Engineer: The starting design is a 76-residue minibinder against a GDSL-like lipase/acylhydrolase family protein from Chitinophagaceae.

Target: MPQPYNILCLGDSYTIAEGLPLYESFPYQLVQQLRTNNINCNAPEIVAKTGWTSFELMEHMASYTFKPTYDFVTLLIGVNNQYRHLNQSDFEKDYHALIQKALAFVNQQPNKVIAIAIPDWGYTPFATKHFAENIQAIHTEISNYNKVCKTICAGSGVHFVDITAYTNTHMQEQLLTHDALHYSAKMYQQWVNAIAPIILSQS

Starting binder: MKNLEEYFVFLSDEVKKLLEENPDILEAVKKAAEEGAGEEEFKKRLKAELKRASLSEKAKRRMFEQLRGVFINYNQ

In silico complex, binder last:
Amino acid sequence: MPQPYNILCLGDSYTIAEGLPLYESFPYQLVQQLRTNNINCNAPEIVAKTGWTSFELMEHMASYTFKPTYDFVTLLIGVNNQYRHLNQSDFEKDYHALIQKALAFVNQQPNKVIAIAIPDWGYTPFATKHFAENIQAIHTEISNYNKVCKTICAGSGVHFVDITAYTNTHMQEQLLTHDALHYSAKMYQQWVNAIAPIILSQS
Amino acid sequence: MKNLEEYFVFLSDEVKKLLEENPDILEAVKKAAEEGAGEEEFKKRLKAELKRASLSEKAKRRMFEQLRGVFINYNQ
Repeated sequence: MPQPYNILCLGDSYTIAEGLPLYESFPYQLVQQLRTNNINCNAPEIVAKTGWTSFELMEHMASYTFKPTYDFVTLLIGVNNQYRHLNQSDFEKDYHALIQKALAFVNQQPNKVIAIAIPDWGYTPFATKHFAENIQAIHTEISNYNKVCKTICAGSGVHFVDITAYTNTHMQEQLLTHDALHYSAKMYQQWVNAIAPIILSQS
Repeated sequence: MKNLEEYFVFLSDEVKKLLEENPDILEAVKKAAEEGAGEEEFKKRLKAELKRASLSEKAKRRMFEQLRGVFINYNQ
């Protein structure tokens, strides 16, 4: 009998959906969309916490008990590295290591790894209120982080889903949570609309 | 007038909880920000408070790094 899909989602606040019930997060919305399309899926396995950098994610993963393998892995990490003004070359090393771990989880099948671009929080009302004079620096730094991510993904053959097309626009209230920084379920649905076809095309 | 706590939105849930449980640390960082401390003075005061706290070395490291980031952003 075919086993249900197990999907591992690695990240931070954007993966656990800070400010929302977990069932509105993109991992849960993704599994719901797959189930609607007749893919038998377990609940997503989420290893993510608000505020985590790449290092803190890796540190937690070192003591976490994973399944031997997964059918798909998502990775979305790095905004907190940028927010805390951490060294980008350290992020690059961590991100490469995280991509290699994701590949191991899928038995070295690069098409089963889905990296997601870091949202540019400089387009949020939170950034406008608190970081008005630094908005361009946020845009530039997030863009540079995403270039690193994209380059590593290309070199490893894994998918890179650029959700910045949805976040790099006028932020309407319904696209954000109450903190005017983190995203609503409606924004995460746009991300899932970009992610789900990658999985469905392989099913 | 800026409020340091408005910049806590990026702190991990673990560090937010640790600050709630350690009000002396919270008040020390708020006081340093209100007094216009520079980054090096802020780090020195934060390290001193963390040394006195009954916290694991891992918790101290996370609090230091995350609150340093908050302070840098507060001063931009």

How does it sit?

Analyst: Binder Tyr7, Val9 and Phe10 meet a largely aromatic target patch including Tyr83, Trp121, Phe126 and Phe131. The binder's fifth helix runs past target Glu56, Glu59, Arg84 and His85. All structures and binding outcomes here are computed predictions, not measurements.

Engineer: What is the net effect of p.Gln66Ala?

Analyst: A predicted gain, making it the current lead. In helix 5, glutamine hydrogen-bonds to target Glu56 and rests against Arg84, which alanine only grazes. The smaller residue may let the binder settle differently: its Phe10 gains target Val79 and His182, though its Ser12 leaves target Gly51.

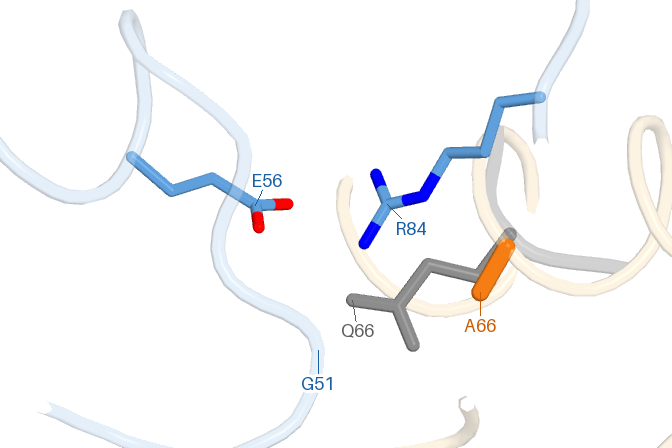
p.Gln66Ala, with the old side chain gray, the new orange, and target Gly51, Glu56 and Arg84 blue. Here and below, any dashes link polar atoms that lie close in one sampled model; the text follows the consensus of the predictions, so the two can differ.

Engineer: Does binding survive p.Tyr7Ser intact?

Analyst: No, predicted binding weakens greatly. This helix 1 position keeps its backbone hydrogen bond to target Tyr83, but loses packing against His130 and Phe131 and a bond to the His130 backbone. Serine is probably too short to replace the ring.

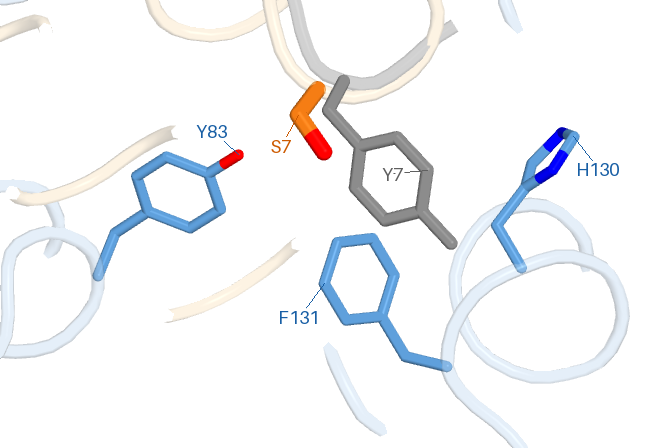
p.Tyr7Ser beside target Tyr83, His130 and Phe131.

Engineer: Would p.Val9Asn + p.Ile72Gln + p.Asn73Tyr be an upgrade?

Analyst: No, a large predicted downgrade. In the lead, loop residue Val9 touches target Phe126, Asp179 and Leu181. On helix 5, Ile72 meets target His85, while Asn73 hydrogen-bonds to that histidine and the target's Tyr83 backbone. The candidate cannot be placed reliably, and no single substitution can be blamed.

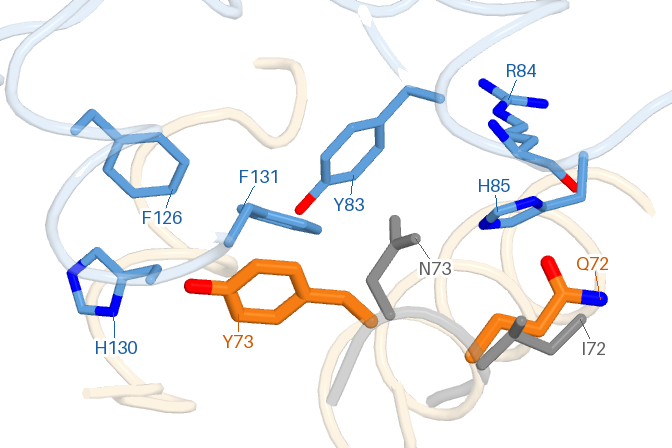
p.Ile72Gln + p.Asn73Tyr overlaid on the lead's pose, near target Tyr83, His85 and Phe131.

Engineer: How does p.Arg68Asp compare with the current lead?

Analyst: Its predicted affinity falls short. Arginine on helix 5 hydrogen-bonds to the backbone of target Arg84, whereas the short, acidic aspartate finds no lasting partner. Binder Glu65 also loses its salt bridge to Arg84.

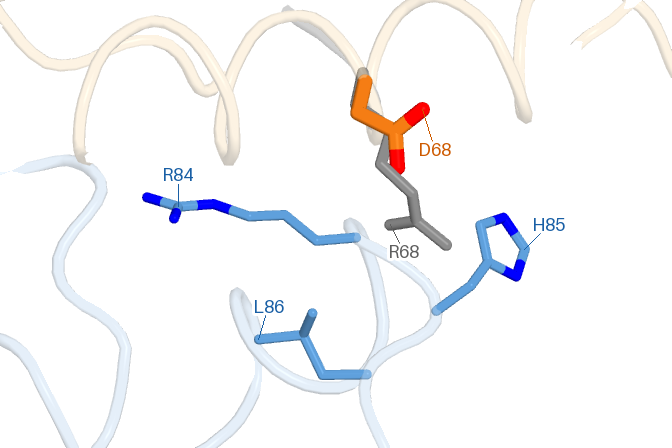
p.Arg68Asp beside target Arg84, His85 and Leu86.

Engineer: Which binds more strongly, p.Glu6Ala or the current lead?

Analyst: Neither; they are predicted to be equivalent. Glutamate in helix 1 lies against target His130, while alanine just brushes His130 and Phe126, suggesting that this packing is dispensable.

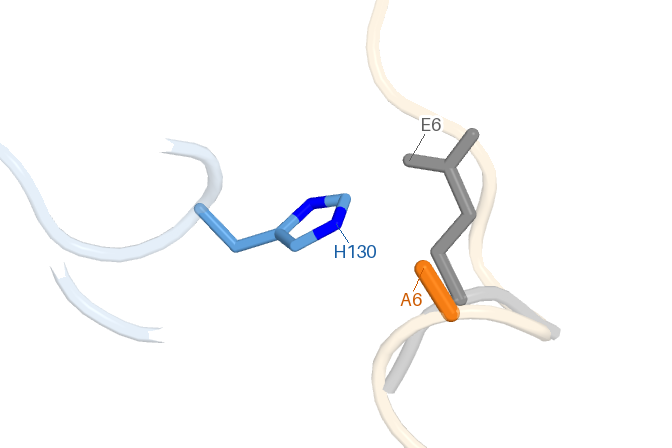
p.Glu6Ala beside target His130.

Engineer: Might p.Phe10Val + p.Arg61Val + p.Glu65Pro bind more poorly?

Analyst: Yes, far poorer binding is expected. Loop residue Phe10 nestles among target Val79, Tyr83, Trp121, Leu181 and His182; valine reaches only Tyr83. On helix 5, positions 61 and 65 lose salt bridges to target Glu59 and Arg84 respectively, although Val61 finds target Phe55. Proline may also strain the helix, but these effects cannot be separated.

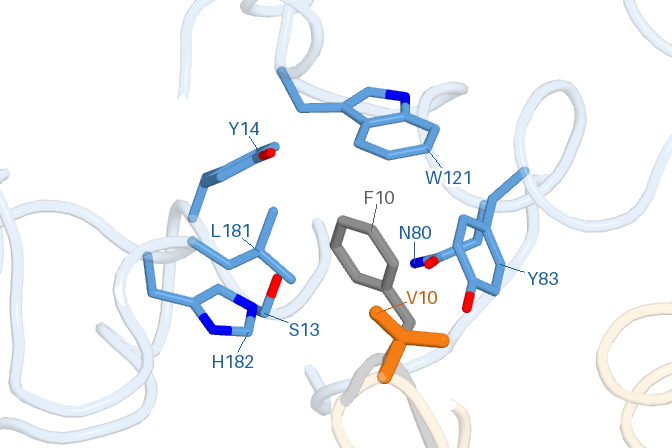
p.Phe10Val among target residues including Tyr83, Trp121, Leu181 and His182.

Engineer: What does p.Met63Ala do to binding overall?

Analyst: It brings a predicted gain and joins the lead. Neither side chain at this helix 5 position holds on to the target. Elsewhere, binder Glu14 gains a salt bridge to target Lys49, and binder Glu65 meets target Leu86, so the benefit is probably indirect.

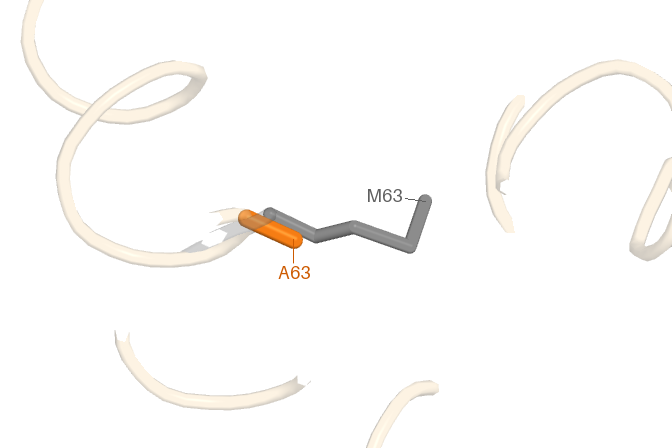
p.Met63Ala, with no target residue close enough to draw.

Engineer: Does binding hold up with p.Glu27Asn?

Analyst: Yes, it is predicted to stay intact. Neither residue at this helix 3 site steadily engages the target. As with any tie, the lead stays unchanged.

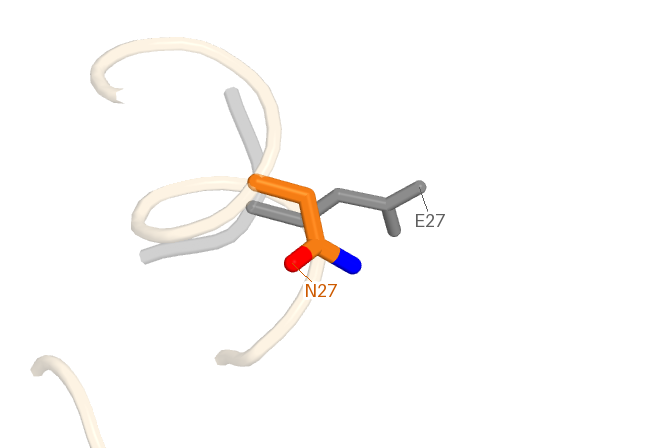
p.Glu27Asn, with no target residue close enough to draw.

Engineer: Suppose someone swaps in p.Glu6Asn + p.Glu65Trp + p.Ala66Glu. Is that an upgrade?

Analyst: No, a large predicted downgrade. In the lead, Glu6 hydrogen-bonds to target His130, and Glu65 pairs with target Arg84. Tryptophan might crowd that area, and Glu66 might repel target Glu56, but the candidate's placement is too uncertain to tell.

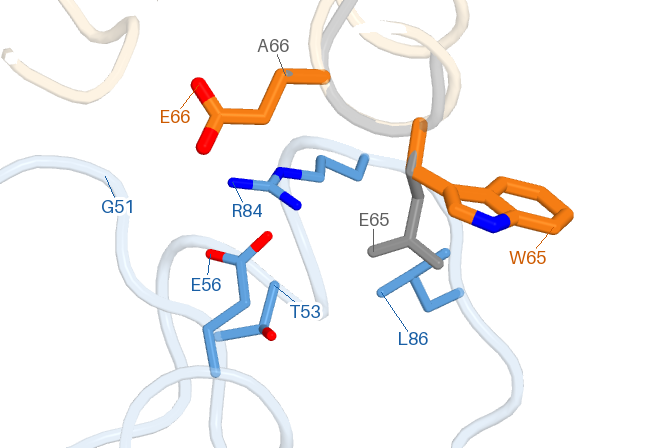
p.Glu65Trp + p.Ala66Glu overlaid on the lead's pose, near target Glu56, Arg84 and Leu86.

Engineer: How does p.Glu65Met compare in affinity?

Analyst: It is predicted to fall short of the lead. Methionine removes a negative charge near target Glu56, but gives up the Arg84 salt bridge and only skims Arg84 and Leu86. A polar partner for that arginine seems to matter.

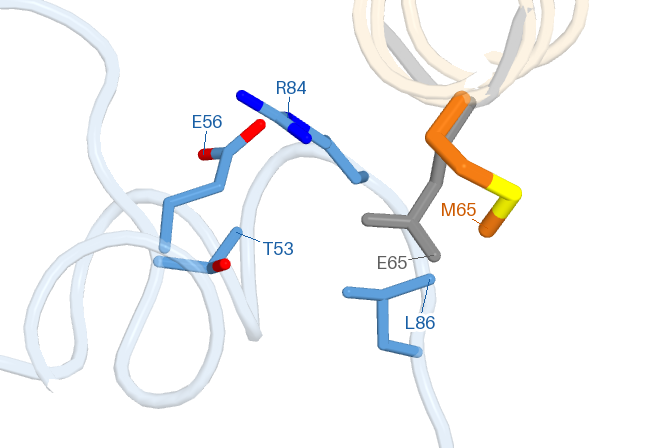
p.Glu65Met beside target Glu56, Arg84 and Leu86.

Engineer: Rank p.Gln76Ser against the current lead.

Analyst: They look equivalent in predicted binding. The binder's last residue trades packing against target Asn134 for a hydrogen bond to it, apparently an even exchange.

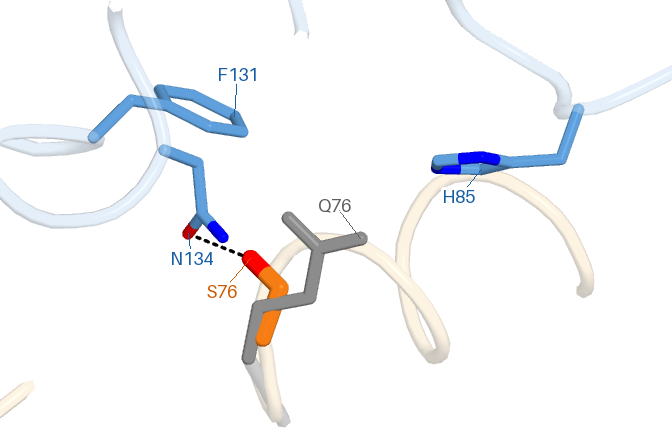
p.Gln76Ser beside target His85, Phe131 and Asn134.

Engineer: Might p.Arg62Tyr weaken binding?

Analyst: Yes, poorer binding is expected. This helix 5 arginine forms a salt bridge with target Glu59 and hydrogen-bonds to the Glu56 backbone. Tyrosine touches both and hydrogen-bonds to Glu59, but binder Lys58 loses its contact there. A rigid ring may suit this acidic patch poorly.

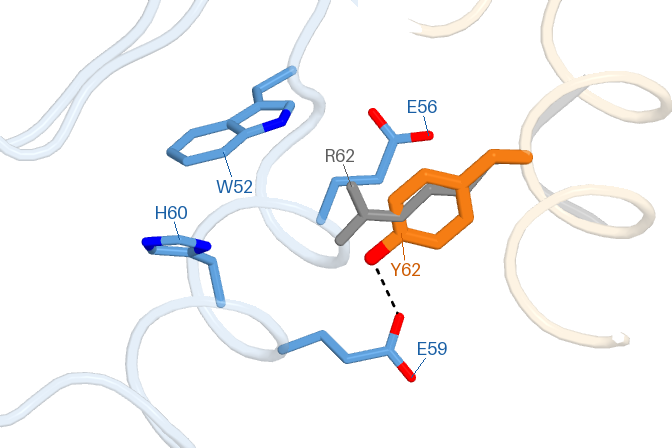
p.Arg62Tyr beside target Trp52, Glu56, Glu59 and His60.

Engineer: What is the net effect of p.Glu6Phe?

Analyst: A predicted loss. Phenylalanine still lies against target His130, without the hydrogen bond. Binder Tyr7 and Phe10 lose packing against target His130 and His182 respectively. Since alanine is tolerated here, the likelier problem is bulk disturbing those neighbours.

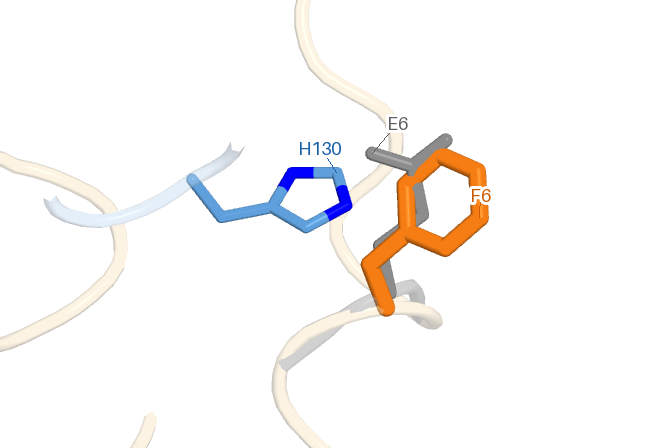
p.Glu6Phe beside target His130.

Engineer: Does binding survive p.Arg62Gln?

Analyst: Yes, intact by prediction. Glutamine gives up arginine's bonds and scarcely reaches target Glu56 and Glu59. The salt bridge therefore looks dispensable, which points to shape as tyrosine's problem.

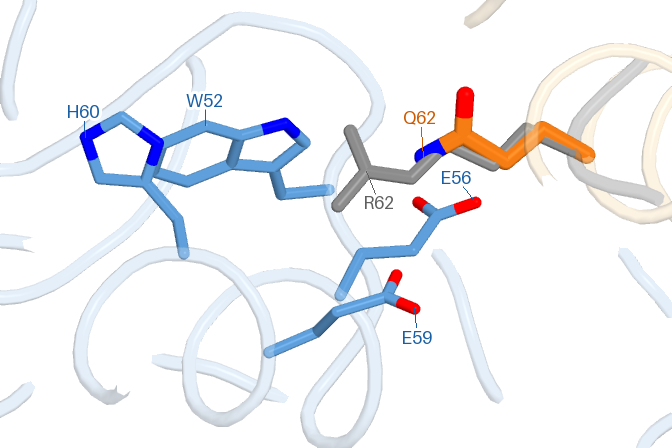
p.Arg62Gln beside target Trp52, Glu56, Glu59 and His60.

Engineer: Would p.Glu6Asp + p.Lys51Asp + p.Glu65Ser be an upgrade?

Analyst: Yes, a predicted upgrade, and all three carry forward. Asp6 stays against target His130 but loses the hydrogen bond, while position 51, in helix 4, has no stable target contact either way. Ser65 replaces the salt bridge to target Arg84 with a hydrogen bond and removes the like charge near Glu56. That may ease repulsion while keeping Arg84 engaged, though no substitution can be credited alone.

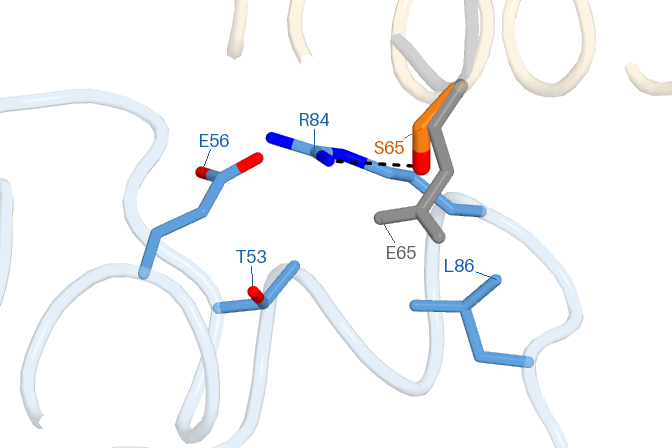
p.Glu65Ser beside target Glu56, Arg84 and Leu86.

Engineer: How does p.Lys58Arg compare with this lead?

Analyst: Its predicted affinity matches closely. Both residues lean from helix 5 onto target Glu59. Arginine adds a salt bridge without evident benefit, perhaps because binder Arg61 and Arg62 already pair with that glutamate.

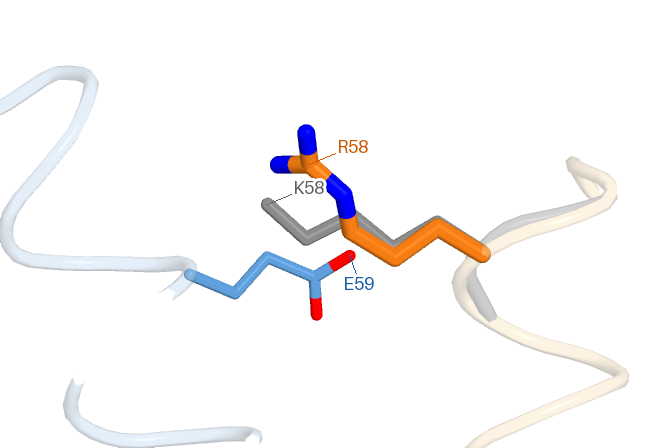
p.Lys58Arg beside target Glu59.

Engineer: Which binds more strongly, p.Phe10Tyr or the current lead?

Analyst: Neither, according to the predictions. Tyrosine keeps most of the ring's contacts, loses target Trp121, and gains packing and a hydrogen bond with target Tyr14. Binder Gln76 also bonds to target His85. The gains and loss may cancel.

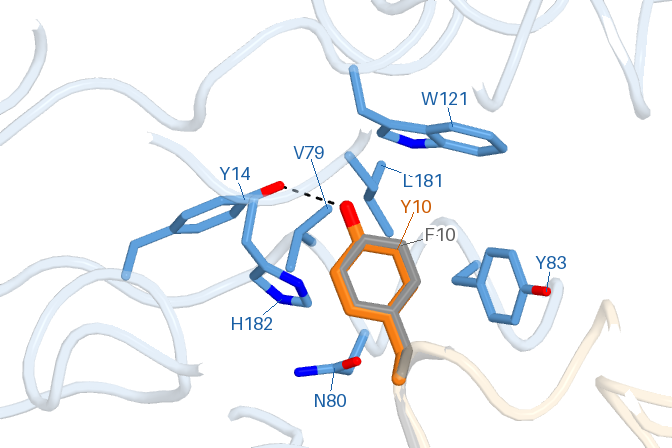
p.Phe10Tyr among target residues including Tyr14, Tyr83 and Trp121.

Engineer: Which design is best overall?

Analyst: The one carrying p.Glu6Asp + p.Lys51Asp + p.Met63Ala + p.Glu65Ser + p.Gln66Ala. It is predicted to bind far better than the start, with a confidently modelled interface.

Final binder: MKNLEDYFVFLSDEVKKLLEENPDILEAVKKAAEEGAGEEEFKKRLKAELDRASLSEKAKRRAFSALRGVFINYNQ

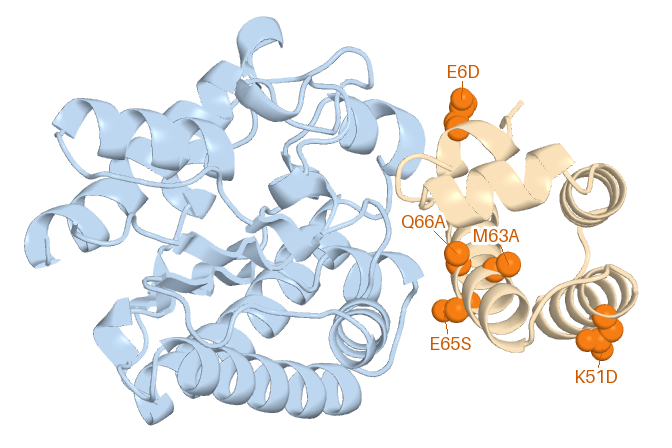
The final complex, with the target pale blue, the binder pale orange and the substituted side chains as orange spheres.

Engineer: What does this target want from a binder?

Analyst: The predictions favor aromatic anchors: binder Tyr7 against target His130 and Phe131, and phenylalanine or tyrosine at binder position 10 beside target Tyr83 and Leu181. Along helix 5, they favor hydrogen bonds from Ser65 and Arg68 to target Arg84, with alanine at 63 and 66. Binder Val9, Ile72 and Asn73 seem worth keeping, though the evidence covers them only as a group.

They disfavor shrinking the anchors, aromatic rings at binder positions 6 and 62, methionine at 65 and aspartate at 68. Another salt bridge to target Glu59 brings no predicted gain.